# Reading a minibinder interface on a DUF3617 family protein

A tyrosine on a loop near the target's amino terminus lies between two parts of the binding site: a largely nonpolar helical face and a patch of loops and strands. The target is a DUF3617 family protein from Methylobacteriaceae, and the binder is an 85-residue minibinder. Nothing here is measured; every structure and outcome is a prediction.

Target sequence: MLSSHGYSATITSLTGADTNSASMTGRVTREDAKEECERNSSNGEGLKPKALRACVEGTMKVEVGKSYGATADCAARSINASFGGRFMVQSDGAGSVRILDSKRQDLGGSTASGAPSIEDQFGKLCPATFERLKRKRT

Starting binder: SDDTLRRGLFQQRVSKNADLVKVAKQVLDLAKKSGPDIDIKEATAFAIDDDDKPVLFFFVEYNGKATAKEVGKLIQKLLDKVLAQ

Backbone model:
């Protein structure tokens, strides 16, 4: 998922996976927009079909021509996230990773920090590196 | 980080008849002036009539210091304020 905590985007290009120059781009598709429109209903009430179609069309008009990109140096375990910022990824010793900001402070697991999205992006850019990090146990 | 740029879609149902285009514009204008706590970089809005239950959609690009929940609460608060006048 190339989005922060509000949008999904479909990967359209990925090159150099698991290298020091991994790169990917993505765009919001109509299916991505539909999922977002269905998820983000006020008071949990779903949109009727006419309103859902209009939400999707409005979303696509905003997203037309926009792309999302992320890059990583997999050997250095660094990532430039799709929504901005540079982060480090390291094993947490317990089957997952922790995400550090540019001052090497742990973001924690909060969605507001972007850590879950950064983790997902790194796993796509550096899949073998990511699995190796997750397998480390202490 | 302060540099994180985020995007959100915020849906708000409107409980009364109003000029929805004017309301949405007023809400966005106020949201952009909310000062340093929420740094909105870009925003747009549109309205849909869903069987006499209008819905406003706000597309917001904002600084990562604010959470999506905080941005949504701000939009709801401003919408309520605009509709109350």
């Amino acid at each position: 998922m190339l989005s922060s905590h509000g949008y999904s985007a479909t990967i359209t290009s990925l090159t150099g996976a698991d290298t020091n120059s991994a790169s990917m781009t993505g765009r919001v598709t109509r299916e991505d927009a539909k999922e977002e429109c269905e998820r983000n209903s006020s008071n949990g009430e779903g949109l009727k079909p006419k309103a859902l179609r209009a939400c999707v069309e409005g979303t696509m008009k905003v997203e037309v021509g926009k792309s999302y990109g992320a890059t990583a140096d997999c050997a250095a375990r660094s990532i430039n996230a799709s929504f901005g910022g540079r982060f480090m990824v390291q094993s947490d010793g317990a089957g997952s990773v922790r995400i550090l900001d540019s001052k090497r402070q742990d973001l924690g697991g909060s969605t507001a920090s972007g850590a879950p999205s950064i983790e997902d992006q790194f796993g796509k850019l550096c899949p073998a590196t990511f699995e190796r990090l997750k397998r480390k146990r202490t | 980080s302060d540099d994180t740029l985020r995007r959100g879609l915020f849906q708000q149902r409107v409980s009364k008849n109003a000029d929805l285009v004017k309301v949405a514009k007023q809400v966005l204008d106020l949201a952009k002036k909310s000062g340093p706590d929420i740094d909105i970089k870009e925003a747009t809005a549109f309205a849909i009539d869903d069987d006499d239950k209008p819905v406003l959609f706000f597309f917001v690009e904002y600084n990562g210091k604010a959470t999506a929940k905080e941005v949504g609460k701000l939009i709801q608060k401003l919408l309520d304020k605009v509709l109350a006048q």

Each round alters the parent sequence, the best design so far. Swapped residues belong to the binder, and the residues they contact belong to the target.

## R6Y+L9Y+Q12T

On the binder's first strand, Arg6 hydrogen-bonds to His5 and the backbone of Ala112 and Ser113, Leu9 lies against Tyr7 and Glu36, and Gln12 has no stable partner. Do these swaps help or hurt predicted binding?

They hurt, and the parent stays. The model cannot place this binder reliably, so contacts offer no explanation.

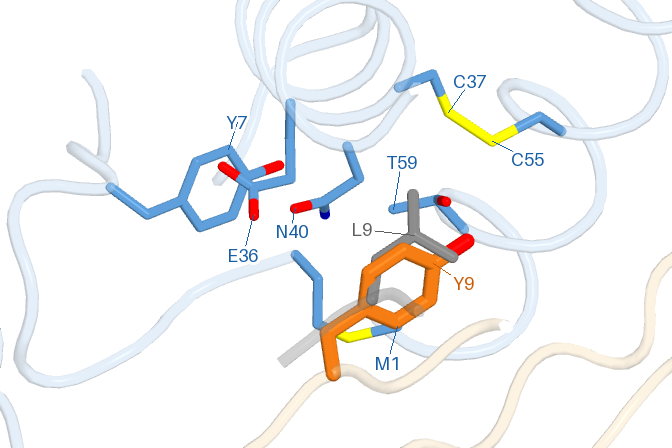
L9Y near the target's Tyr7, Glu36 and Asn40, with the old side chain gray, the new one orange and target residues blue. Here and below, any dashes link polar atoms that lie close in one sampled model; only those that persist from model to model count as bonds in the text.

## Q11M+T44R+F59I

Gln11 hydrogen-bonds to the backbone of Cys37 and Asn40. Thr44, on the second strand, grazes Val62, while Phe59, on the third, covers Tyr7, Gly58, Thr59 and Val62. Is the predicted effect beneficial, detrimental or neutral?

Highly beneficial, and this becomes the parent. Met11 keeps a backbone bond to Asn40 and nestles against Ser41, Ser42 and Leu47. Arg44 meets Val62, despite the like charge of Lys66 nearby, and Ile59 retains Tyr7, Thr59 and Val62. Better nonpolar fit is plausible, though no swap can claim the credit alone.

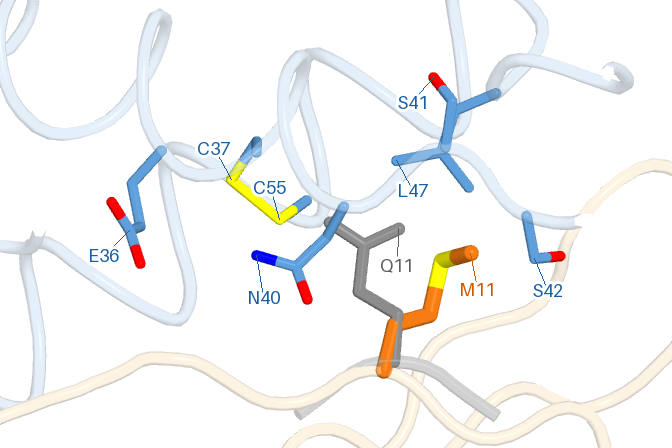
Q11M beside the target's Asn40, Ser41, Ser42 and Leu47.

## M11F+F57V+I59F

Met11 and the third strand's Phe57 both touch Leu47, Phe57 also meets Cys55, and Ile59 sits on Tyr7, Thr59 and Val62. Do these swaps reduce the modelled hold?

Yes, sharply, so they are dropped. Phe11 reaches Cys37 and Cys55, but Val57 has no lasting contact, Phe59 keeps only Val62, and the binder's Leu9 loses its backbone bond to Asn40. The new rings may fit poorly.

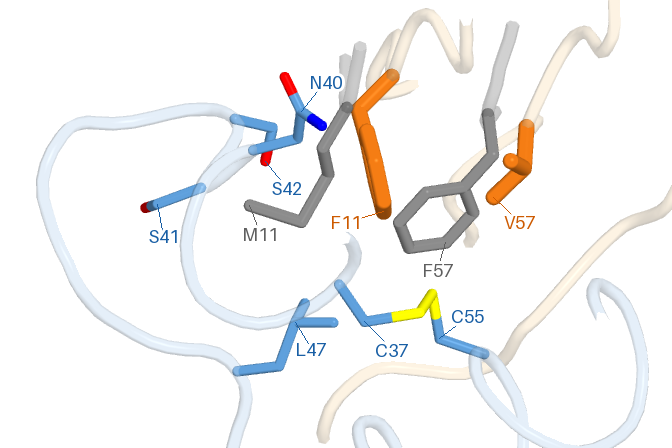
M11F and F57V near the target's Cys37, Leu47 and Cys55.

## F57V

Phe57 rests on Leu47 and Cys55. Is this swap alone predicted to be favourable or unfavourable?

Favourable, and it joins the parent. Val57 makes no stable contact, yet the binder's Met11 now reaches Cys37 and Cys55. Removing the ring probably makes room for that neighbour. The previous loss therefore seems to involve the two added phenylalanines.

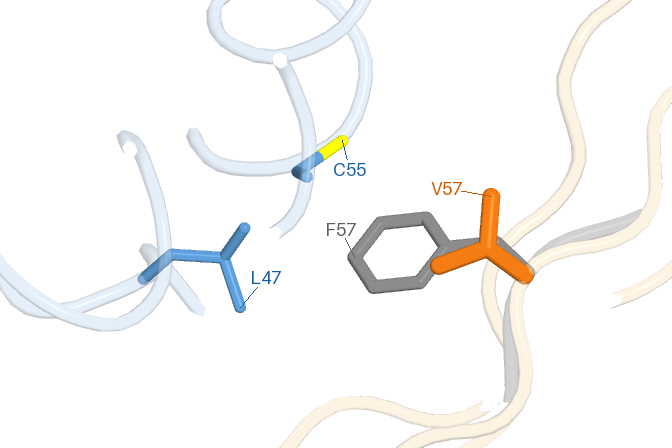
F57V beside the target's Leu47 and Cys55.

## L5W+R7V+D49M

Leu5 leans on Phe83, and Asp49 skims Ala51. Arg7 forms a salt bridge with Glu63, hydrogen-bonds to Tyr68 and touches Tyr7 and Phe83. Should this variant stick better in the model?

No, predicted binding worsens, and the parent stays. Trp5 makes a backbone bond with Phe83, Met49 still only skims Ala51, and Val7 keeps just Tyr7. Losing the arginine's polar links is a likely contributor.

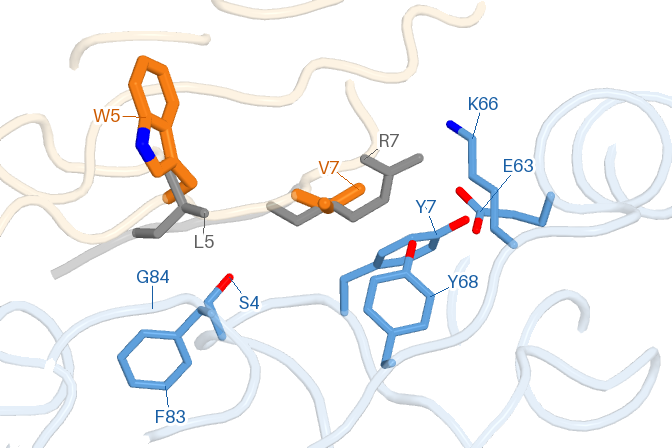
R7V and L5W near the target's Tyr7, Glu63, Tyr68 and Phe83.

## D3W+D50L+I59T

Asp3, in the binder's opening loop, touches Phe87 and hydrogen-bonds to Ser102. Asp50 bonds to the Lys48 backbone, and Ile59 covers Tyr7, Thr59 and Val62. Would one anticipate weaker binding?

Yes, much weaker binding is predicted, and the swaps are discarded. The binder shifts, Trp3 finds no partner, and Leu50 and the new threonine barely reach the target. Lost hydrogen bonds and thinner packing could both matter.

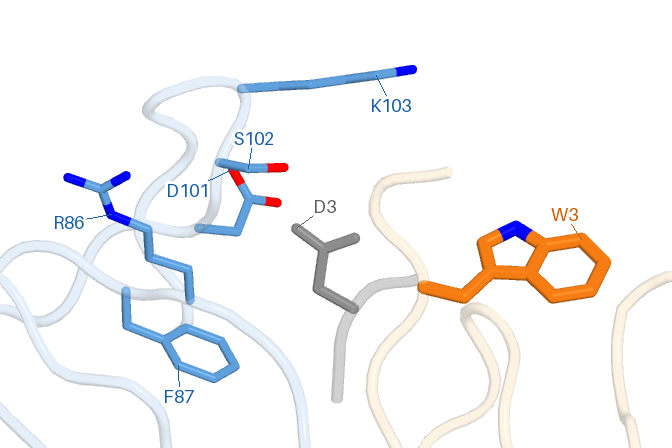
D3W near the target's Phe87, Asp101 and Ser102.

## L5I+D51Y+I59S

Leu5 touches Phe83, the loop residue Asp51 rests against Lys48, and Ile59 covers Tyr7, Thr59 and Val62. Do these swaps help or hurt predicted binding?

They hurt badly and are not kept. No dependable pose emerges, leaving the cause open, although serine offers little to a nonpolar patch.

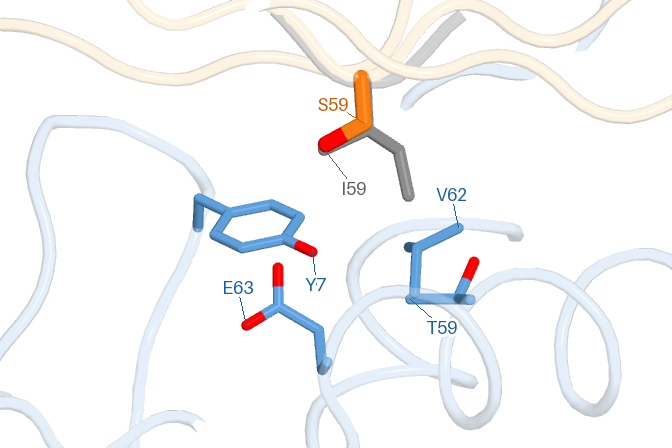
I59S near the target's Tyr7, Thr59 and Val62.

## R7A+L9S+R13Q

Arg7 links Glu63 and Tyr68, Leu9 lies along Tyr7, Glu36 and Asn40, and Arg13 touches Glu45 and bonds to the Gly46 backbone. Is the predicted effect beneficial, detrimental or neutral?

Severely detrimental, so the parent stands. The binder's placement is too uncertain to read contacts, but shortening three interface side chains may leave this strand too little grip.

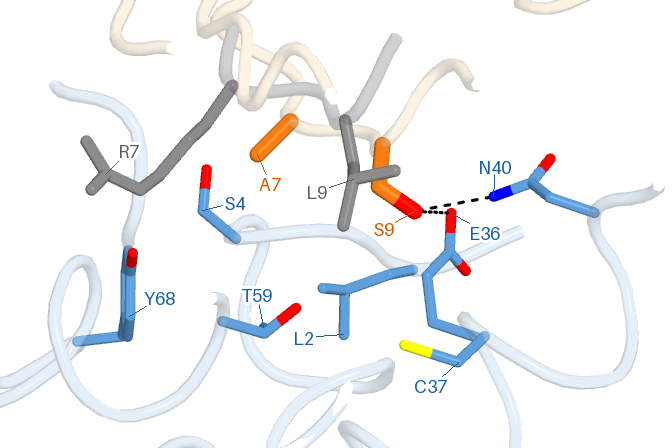
R7A and L9S near the target's Glu36, Asn40 and Tyr68.

## D3G+R6K+I59V

Asp3 bonds to Ser102, Arg6 to His5 and the Ala112 backbone, and Ile59 touches Tyr7, Thr59 and Val62. Do these swaps loosen the modelled hold?

Yes, and they are set aside. Gly3 has no stable contact, Lys6 keeps the Ala112 bond but not the His5 bond, and Val59 no longer reaches Thr59. Several small losses may add up.

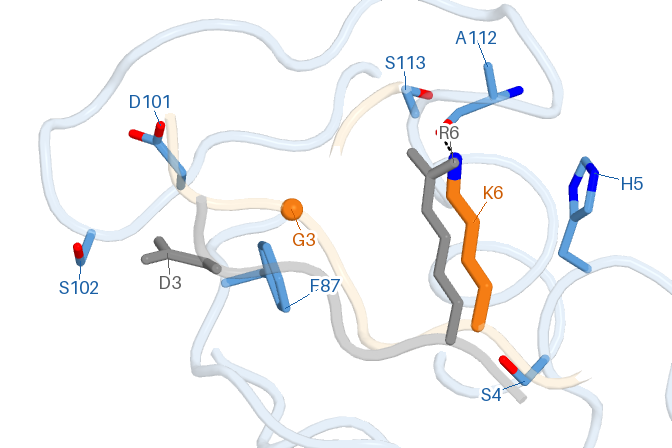
D3G and R6K near the target's His5, Phe87, Ser102 and Ala112.

## D3N+R7L+R13T

Asp3 bonds to Ser102, Arg7 to Glu63 and Tyr68, and Arg13 to the Gly46 backbone. Are these swaps predicted to be favourable or unfavourable?

Very unfavourable, and the parent remains. In a shifted pose, Asn3 brushes Gly84 and Gly85, Leu7 keeps only Tyr7, and Thr13 bonds to Ser42 instead. Polar anchors change all along this stretch, which may explain the movement.

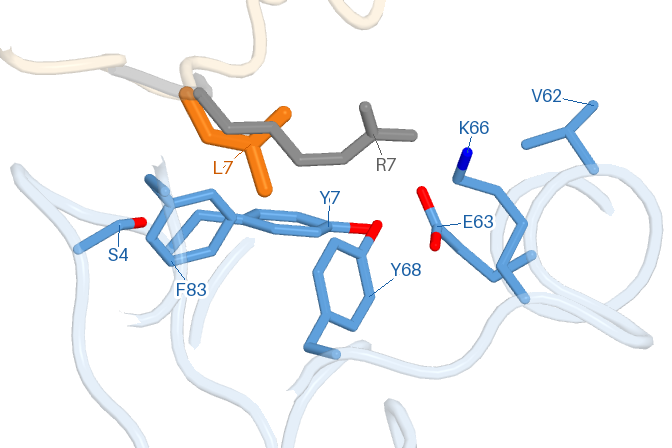
R7L among the target's Tyr7, Glu63, Tyr68 and Phe83.

## T4I+Q12I+R44S

Thr4, in the opening loop, touches His5, Gln12 has no stable partner, and Arg44 lies on Val62. Should this variant stick better in the model?

Yes, predicted binding improves, making this the parent. Ile4 settles against Phe87 and Ile118, Ile12 remains without a partner, and Ser44 still touches Val62. The new hydrophobic contact is an attractive explanation, but the swaps are not tested separately.

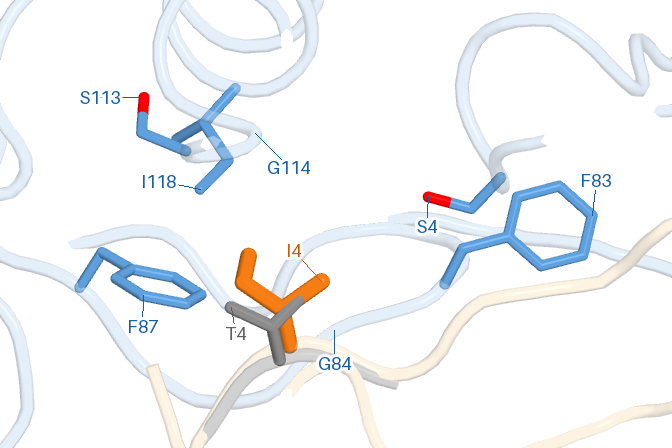
T4I beside the target's Phe87 and Ile118.

## L9N+F10L+D50P

Leu9 lies on Glu36 and Asn40, and Phe10 has no regular contact. Asp50 touches Leu47 and Ala51 and bonds to the Lys48 backbone. Would one anticipate weaker binding?

Yes, far weaker binding is predicted, so nothing carries forward. Asn9 hydrogen-bonds to Glu36 and Asn40, Leu10 makes no stable contact, and Pro50 keeps only Ala51. The binder's Asp3 and Leu5 also lose backbone bonds, suggesting a disturbance beyond the swapped positions.

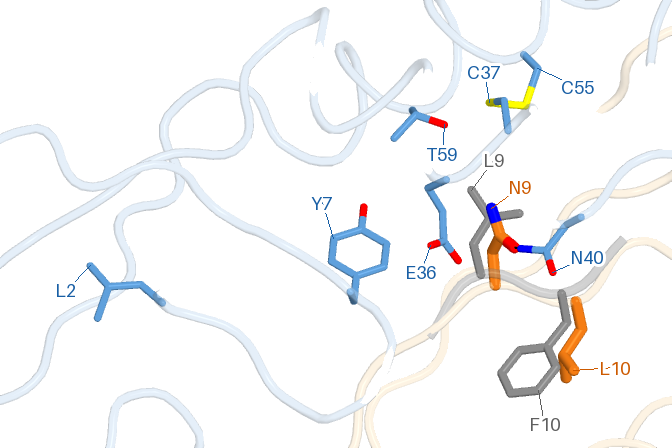
L9N and F10L near the target's Glu36, Cys37 and Asn40.

## R7L

Arg7 lies against Tyr7, Tyr68 and Phe83, bonding to Glu63 and Tyr68, with Lys66 close by. Does this swap help or hurt predicted binding?

It hurts greatly and is rejected. Leu7 touches all three rings but makes neither polar link, and the binder's Asp3 slips from Gly85 and Phe87. Packing alone appears insufficient here.

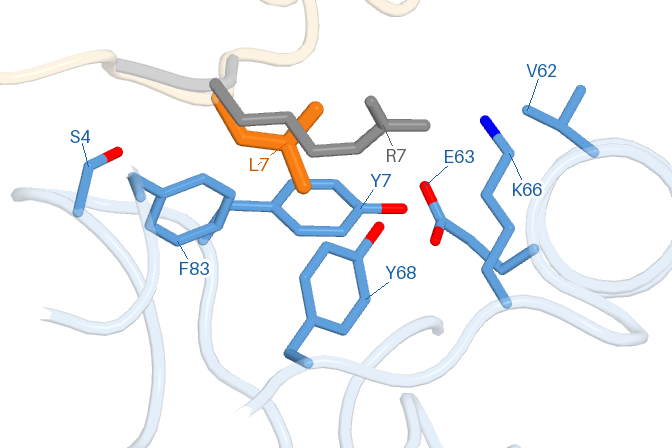
R7L beside the target's Tyr7, Glu63, Tyr68 and Phe83.

## D3T+L5Q+R7F

Asp3 and Leu5 form backbone bonds with Gly85 and Phe83 respectively, while Arg7 pairs with Glu63. Is the predicted effect beneficial, detrimental or neutral?

Strongly detrimental, leaving the parent unchanged. The binder moves: Thr3 meets Ser8 and Ala9, Gln5 bonds to Ser82, and Phe7 only grazes His5, Gly6 and Tyr7. The segment seems to have lost what aligned it.

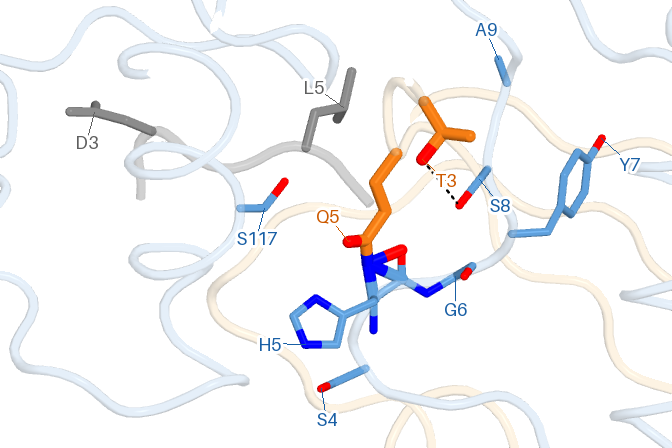
D3T and L5Q near the target's Ser4, Tyr7, Ser8 and Ala9, with the old binder laid onto the new pose.

## R7Q

Arg7 combines aromatic contacts with a Tyr68 hydrogen bond and the Glu63 salt bridge. Does glutamine reduce the modelled hold?

Yes, though less than leucine does, and arginine stays. Gln7 still touches Tyr7 and bonds to Tyr68, but loses Glu63 and Phe83. Together, the two single swaps suggest that the positive charge matters.

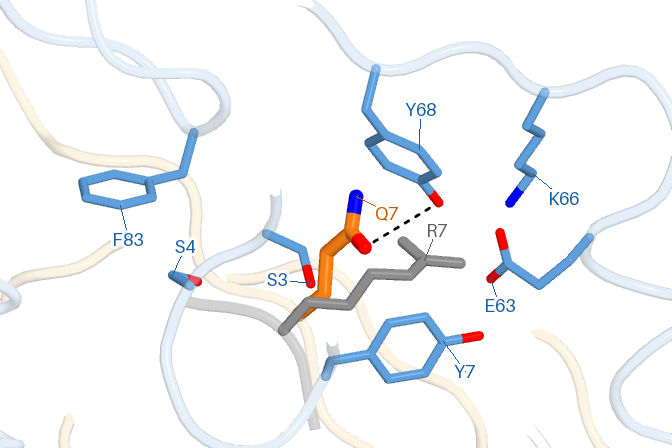
R7Q beside the target's Tyr7, Glu63 and Tyr68.

## I59M

Ile59 sits on Tyr7, Thr59 and Val62. Is this swap predicted to be favourable or unfavourable?

Markedly unfavourable, so isoleucine stays. Met59 keeps those partners and adds Glu63, but the binder's Leu9 loses Asn40 and its Glu42 loses a salt bridge with Lys66. The longer chain may push neighbouring contacts out of place.

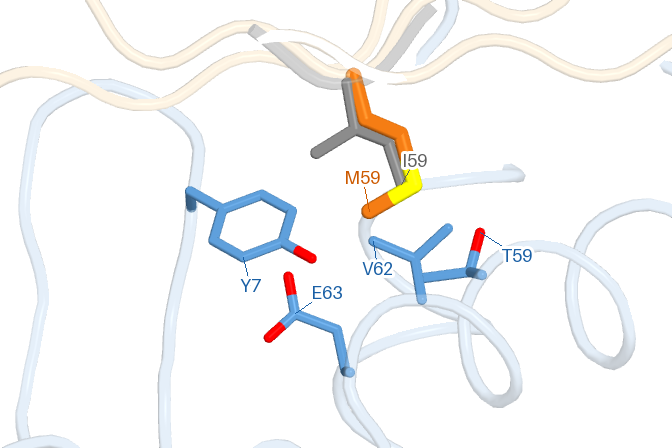
I59M beside the target's Tyr7, Thr59, Val62 and Glu63.

## What this target wants from a binder

The best design carries T4I+Q11M+Q12I+T44S+F57V+F59I. Its interface is confidently modelled, and its predicted binding is far better than the starting binder's.

Final binder: SDDILRRGLFMIRVSKNADLVKVAKQVLDLAKKSGPDIDIKEASAFAIDDDDKPVLVFIVEYNGKATAKEVGKLIQKLLDKVLAQ

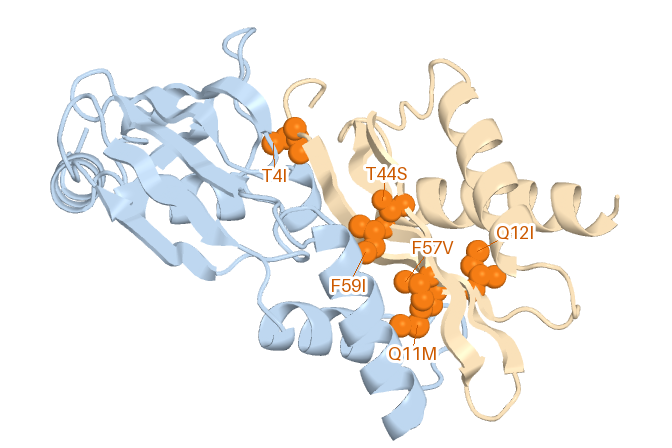
The final complex, with the target pale blue, the binder pale orange and side chains that differ from the start as orange spheres.

The predictions favor arginine at binder position 7, joining the target's Glu63 and Tyr68. Against the target's helical face, they favor binder Ile59 on Tyr7, Thr59 and Val62, and binder Met11 on Cys37, Leu47 and Cys55, with a small Val57 leaving room. The binder's Phe46 and Ile48, never swapped, also cover this face.

Evidence from combined swaps is less certain. It favors binder Ile4 against the target's Phe87 and Ile118, and retaining binder Asp3, Arg6, Arg13 and Asp50 for polar links and Leu5 and Leu9 for packing.

The predictions argue against uncharged residues at binder position 7, phenylalanine at 57 beside Met11, and methionine at 59. Smaller residues at 59 also fare poorly, though only in combinations. A side chain that touches more of the target is not necessarily better if its neighbours lose their contacts.